The target is a lipocalin family protein from Hymenobacter.

Target sequence: MNKLFSFAVSLALTGALVSCGDDNNNDPQPTNQTATEKLMAKTWMVTAVTEKEGTKAAVDIFTSEDACFKDNLYKFQASNAFVVDEGKTKCFSASPQTLTGQWSLSNNDQTLSGAVSFTAAPGFVYDVELTGTIEELNQTRLILVDTETVSGVTTVTRTTFTAQ

Starting nanobody, numbered sequentially rather than by an antibody scheme: QVQLVESGGGLVQPGGSLRLSCAASGFSLSRYDVGWYRQAPGKQRELVARFSVGDGLTYADSVKGRFTISGDNAKNTVYLQMNSLKPEDTAVYYCNAKAFFRISGGLERDYWGQGTQVTVSS

Every structure and binding outcome here is a computational prediction, not an assay result.

The first variant puts one substitution in each binding loop: Y32V in CDR1, G56M in CDR2 and R102L in CDR3. The original residues only graze the target, Y32 at Y126, G56 at F92, and R102 at V49 and I61. According to the prediction, the trio makes the binder far worse at holding the target. No reliable pose emerges, and such light contacts don't explain the drop. The starting design remains the template, the best sequence so far.

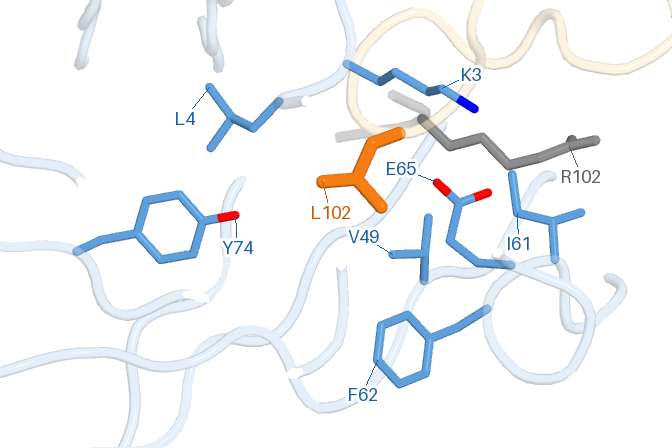
R102L near target V49, I61 and E65, with the old side chain gray, the new one orange and target residues blue. Only one of the repeated predictions is pictured each time, with dashes for its possible hydrogen bonds; the text follows the consensus of the predictions, so the two can differ.

Next come G54I in CDR2 and I103L and S104T in CDR3. G54 makes a backbone hydrogen bond with target C91, I103 rests against target Y74 and L130, and S104 brushes target E129 and D146. Set against the template, this variant has superior predicted binding, and it takes over. I54 trades its hydrogen bond for contact with target D66 and C68. L103 keeps its neighbors and adds a backbone hydrogen bond to target T159, while T104 meets target L130 and T131 and hydrogen-bonds to the T131 backbone. The added carbon at 54 and 104 plausibly buries more surface, though the credit can't be divided.

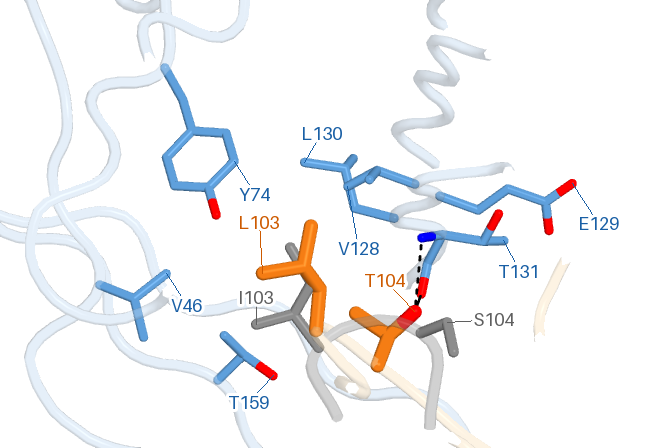
I103L and S104T with target Y74, L130, T131 and T159.

R31K, F100V and G105N follow. R31 in CDR1 forms a salt bridge with target E129. In CDR3, F100 sits against target F69, F92 and Y126, and G105 skims target D146, E148 and T157. The resulting sequence is predicted to bind far more loosely, with no dependable pose. Valine probably can't span three aromatic rings as phenylalanine does, but the other substitutions may also contribute.

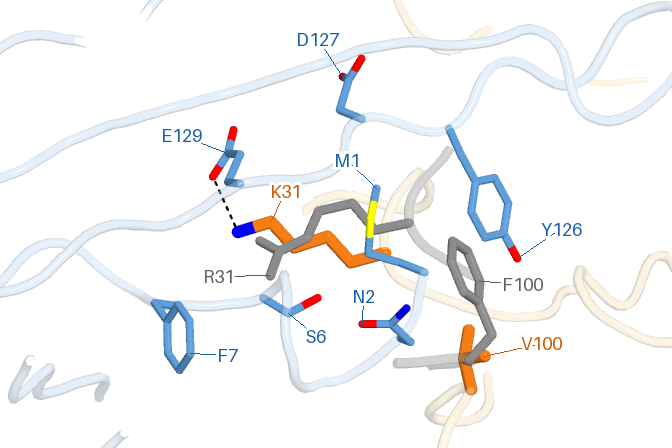
F100V and R31K with target Y126, D127 and E129.

F51L, V53A and L107G each shrink a hydrophobic side chain. In CDR2, F51 covers target A120, A121, F124 and Y126, and V53 touches target F92 and Y126. L107 in CDR3 lies on target V153 and T155. Together they yield a binder expected to grip much less firmly than the template. The complex can't be modelled with confidence, perhaps because so much nonpolar contact goes at once.

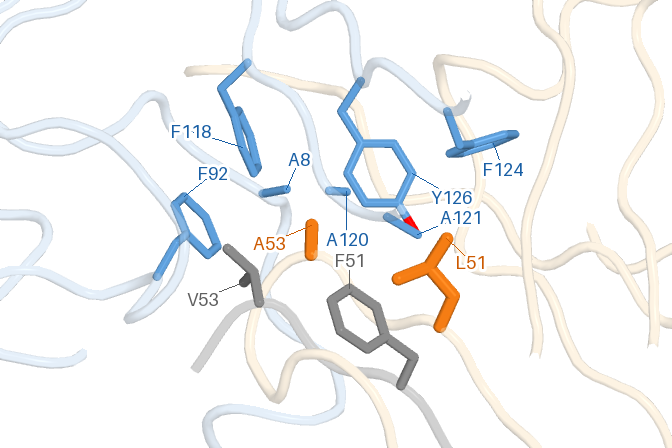
F51L and V53A with target F92, A120, A121, F124 and Y126.

L103I and L107S alter two CDR3 leucines, the first beside target Y74 and L130, the second on target V153 and T155. In the prediction, the pair seems to leave complex formation about unaffected, so the template stays. I103 also reaches target F82, V128, E129 and F161, and its backbone hydrogen bond moves from T159 to E129. S107 hydrogen-bonds to target E51, while binder R109 loses a salt bridge with target E65. Gains and losses may cancel.

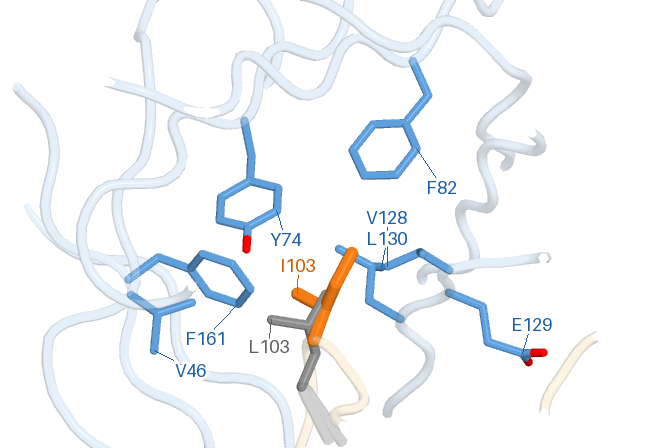
L103I among target Y74, F82, V128, L130 and F161.

G106P replaces a CDR3 glycine that lightly touches target E51, D146, E148, T155 and T157. The prediction makes this binder no better or worse at holding the target, and it isn't kept. Proline settles against target E148 and T155, and binder I54 gains target F69, but the R109 salt bridge again disappears. The loop apparently accepts a rigid residue here without profiting from it.

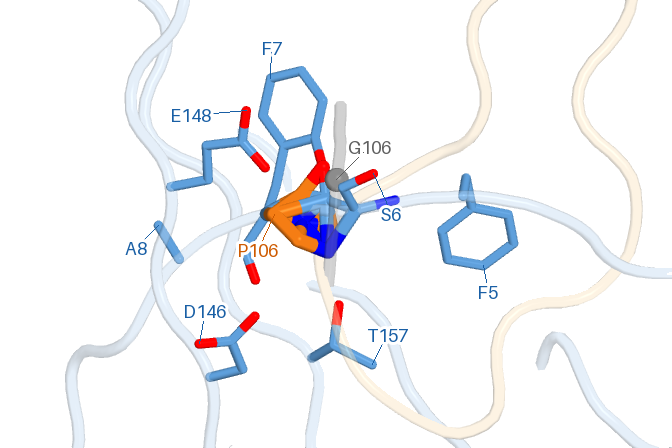
G106P near target D146, E148 and T157.

L57F changes a CDR2 residue with no consistent target contact. Its computed binding is superior, and it becomes the template. F57 lies against target A121 and F124, so the larger, flat ring likely reaches a hydrophobic patch that leucine missed. Elsewhere, binder I54 picks up target F69, binder L103 picks up target F161, and framework residue N73 forms a backbone hydrogen bond with target G123.

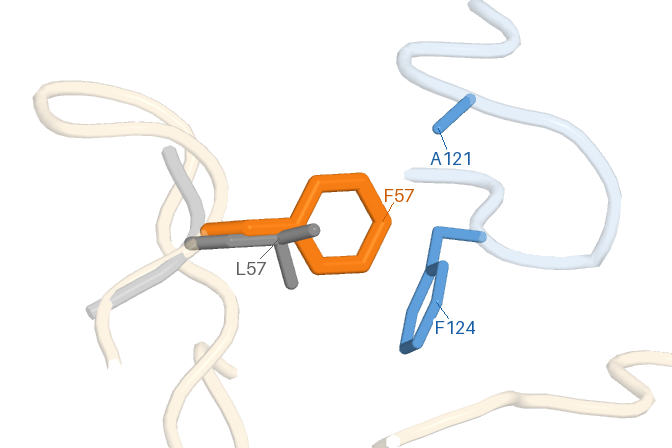
L57F beside target A121 and F124.

F101H and R109A both fall in CDR3, where F101 leans on target E65 and F69 and R109 now has no lasting partner. This sequence is predicted to bind more loosely. H101 retains only F69, and A109 makes no steady contact. Binder L103 moves from target Y74 and L130 to F62 and E65, and binder N73 loses its hydrogen bond, though Y32 gains one to target Y126. The smaller, more polar histidine may support the loop poorly, but it isn't tested alone.

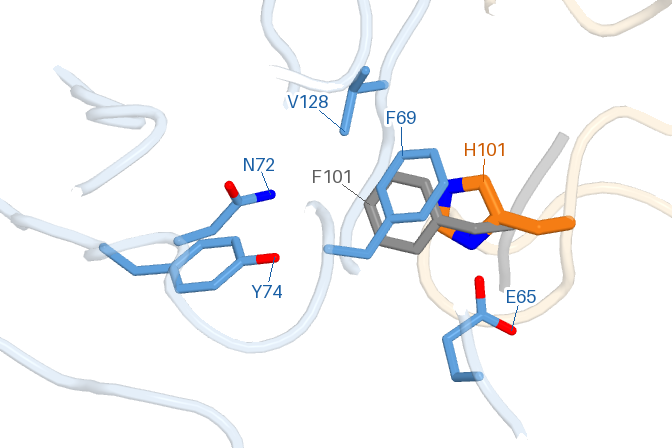
F101H near target E65, F69 and Y74.

S30L, I54Y and L107R span all three loops. S30 in CDR1 touches target Y126 and hydrogen-bonds to target D127 through both backbone and side chain. I54 contacts target D66 and F69, and L107 just grazes target E148. The modelled binder grips less firmly than the template. L30 touches target V125 and keeps only the backbone bond to D127. Y54 meets target F69, C91 and F92, and R107 forms a salt bridge with target E51. Losing the serine hydroxyl may outweigh these additions, as may lost contacts at binder N73, F100 and L103.

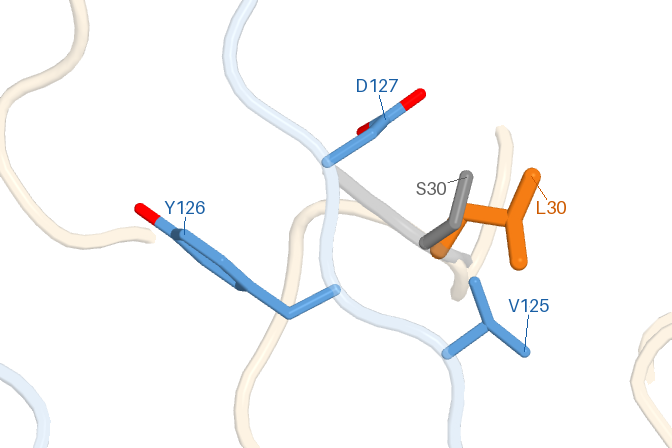
S30L with target V125, Y126 and D127.

Another CDR3 variant pairs K98E with L103I. K98 has no stable target contact, while L103 nestles among target Y74, L130 and F161. Predicted complex formation seems essentially unaffected, and the template stands. E98 also finds no partner, and I103 repeats its earlier arrangement, including the backbone bond to target E129. This hydrophobic site appears to take either isomer.

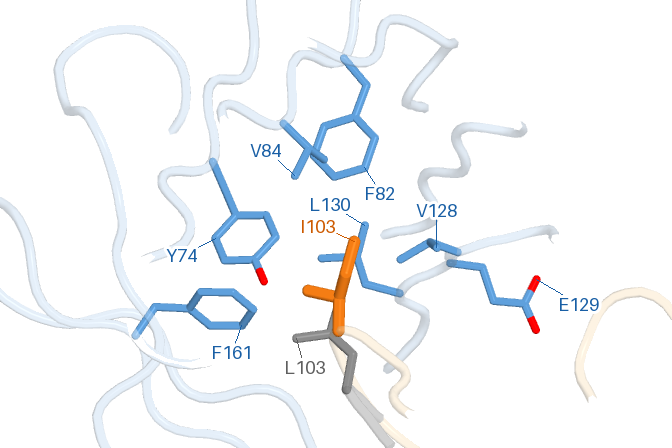
L103I with target Y74, F82, E129, L130 and F161.

Y32I and L107I replace residues that only brush the target, at Y126 and E148 respectively. According to the prediction, they make the binder far worse at holding on. I32 still skims Y126 and I107 touches target E51, but the pose shifts. Binder D33 and F51 both lose target Y126, binder I54 exchanges target F69 for F92, and binder L103 gains target V128. Both variants lacking Y32 fare very poorly, so its ring may help position the loops, although neither isolates it.

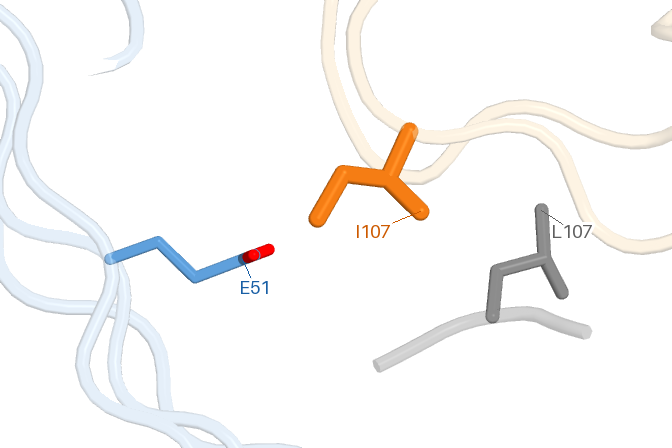
L107I beside target E51, with the old binder superimposed on the new pose.

L103R and G105R add positive charge to CDR3. L103 occupies the site lined by target Y74, L130 and F161, and G105 barely reaches target D146 and T157. Computed binding is about indistinguishable from that of the template, which stays. In a shifted pose, R103 forms a salt bridge with target D146 and hydrogen-bonds to T159, while R105 pairs with target E129 and makes a backbone bond to E148. These charge pairs may just offset the vacated hydrophobic site and the contacts binder I54 and F100 lose with target F69.

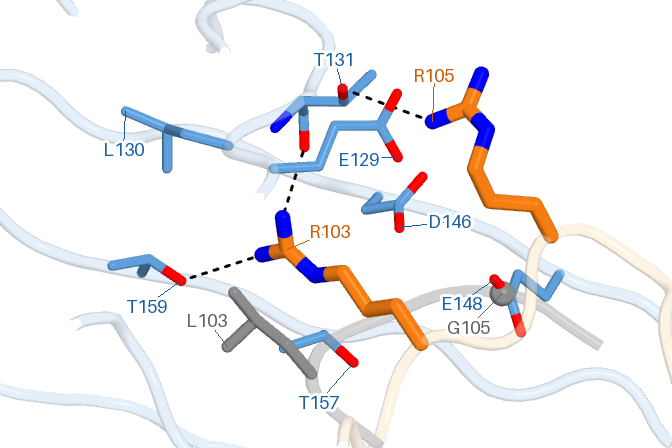
L103R and G105R with target E129, D146, E148 and T159, the old binder superimposed on the new pose.

G106S and R109D also sit in CDR3. In the template, G106 makes a backbone hydrogen bond to target D146, and R109 has no regular contact. The new sequence is predicted to bind more tightly and is carried forward. S106 touches target E148 and T155 and hydrogen-bonds to T157 and the T155 backbone, while binder R102 gains a backbone bond to target E65. D109 has no steady partner. The hydroxyl, which both glycine and proline lack, is the likeliest reason, though an indirect effect of D109 remains possible.

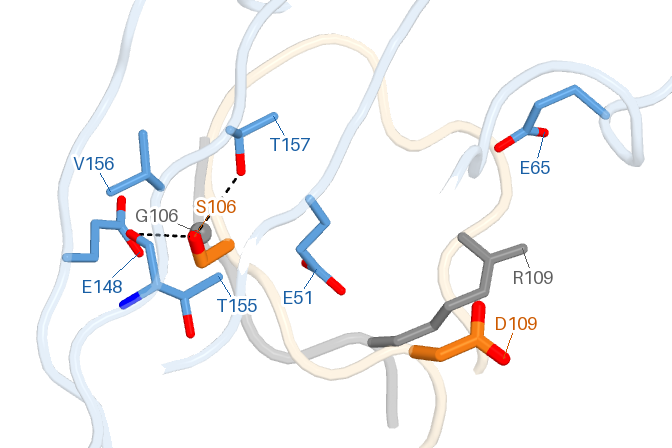
G106S and R109D with target E65, E148, T155 and T157.

R102K changes a CDR3 arginine that now forms a salt bridge with target E51, rests on target I61 and bonds through its backbone to target E65. It yields a binder expected to grip about as firmly, so the template keeps arginine. Lysine preserves all three interactions, suggesting that either long, positive side chain will do.

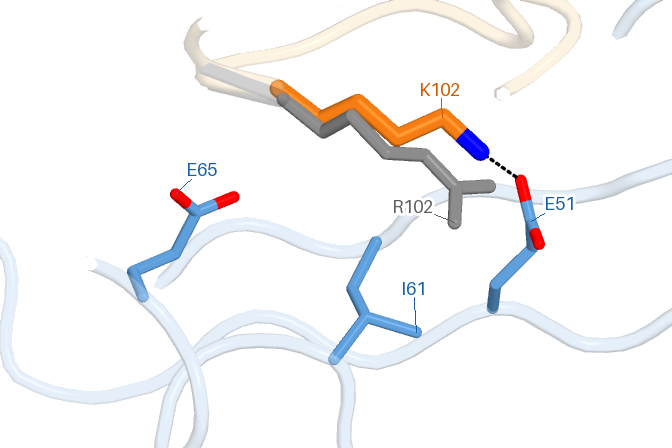
R102K with target E51, I61 and E65.

K98E returns with G105S. K98 still sits clear of the target, while the G105 backbone hydrogen-bonds to target T157. The pair is predicted to disfavor complex formation. Neither new residue makes a steady contact, binder S106 loses target E148, and binder V53 loses a backbone bond to target Y126. Since K98E appeared harmless earlier, serine is the likelier cause, perhaps by disturbing this loop conformation.

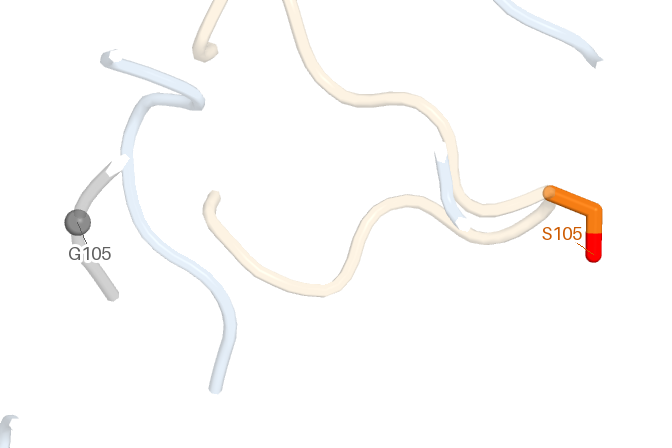
G105S, with the old binder superimposed on the new pose and no target residue close enough to draw.

The best design carries G54I, L57F, I103L, S104T, G106S and R109D. Its predicted binding is far better than that of the start, and its interface is modelled with moderate confidence.

Final sequence: QVQLVESGGGLVQPGGSLRLSCAASGFSLSRYDVGWYRQAPGKQRELVARFSVIDGFTYADSVKGRFTISGDNAKNTVYLQMNSLKPEDTAVYYCNAKAFFRLTGSLEDDYWGQGTQVTVSS

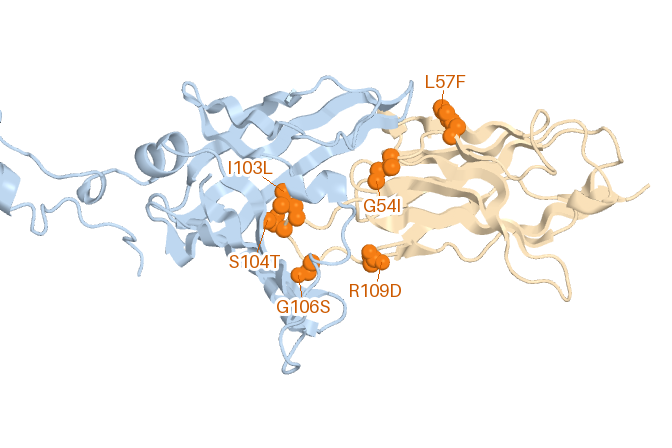
The final complex, with the target pale blue, the binder pale orange and substituted side chains as orange spheres.

The predictions favor a broad hydrophobic face on the binder. Aromatic F51 and F57 cover target A121 and F124, V53 and F100 meet target F92 and Y126, and F100 and F101 share target F69. Isoleucine at binder 54 adds contact beside them, and leucine or isoleucine at 103 fills the site at target Y74, L130 and F161.

Around that face, the models favor matched polar partners: binder S30 for target D127, R31 for target E129, arginine or lysine at 102 for target E51, and small hydroxyl side chains at 104 and 106 for target T131, T155 and T157. They argue against shrinking the hydrophobic residues, replacing Y32 or putting serine at 105, though all of these were tried only in combination. Extra salt bridges offer no net predicted gain in the variants that add them at the expense of existing contacts.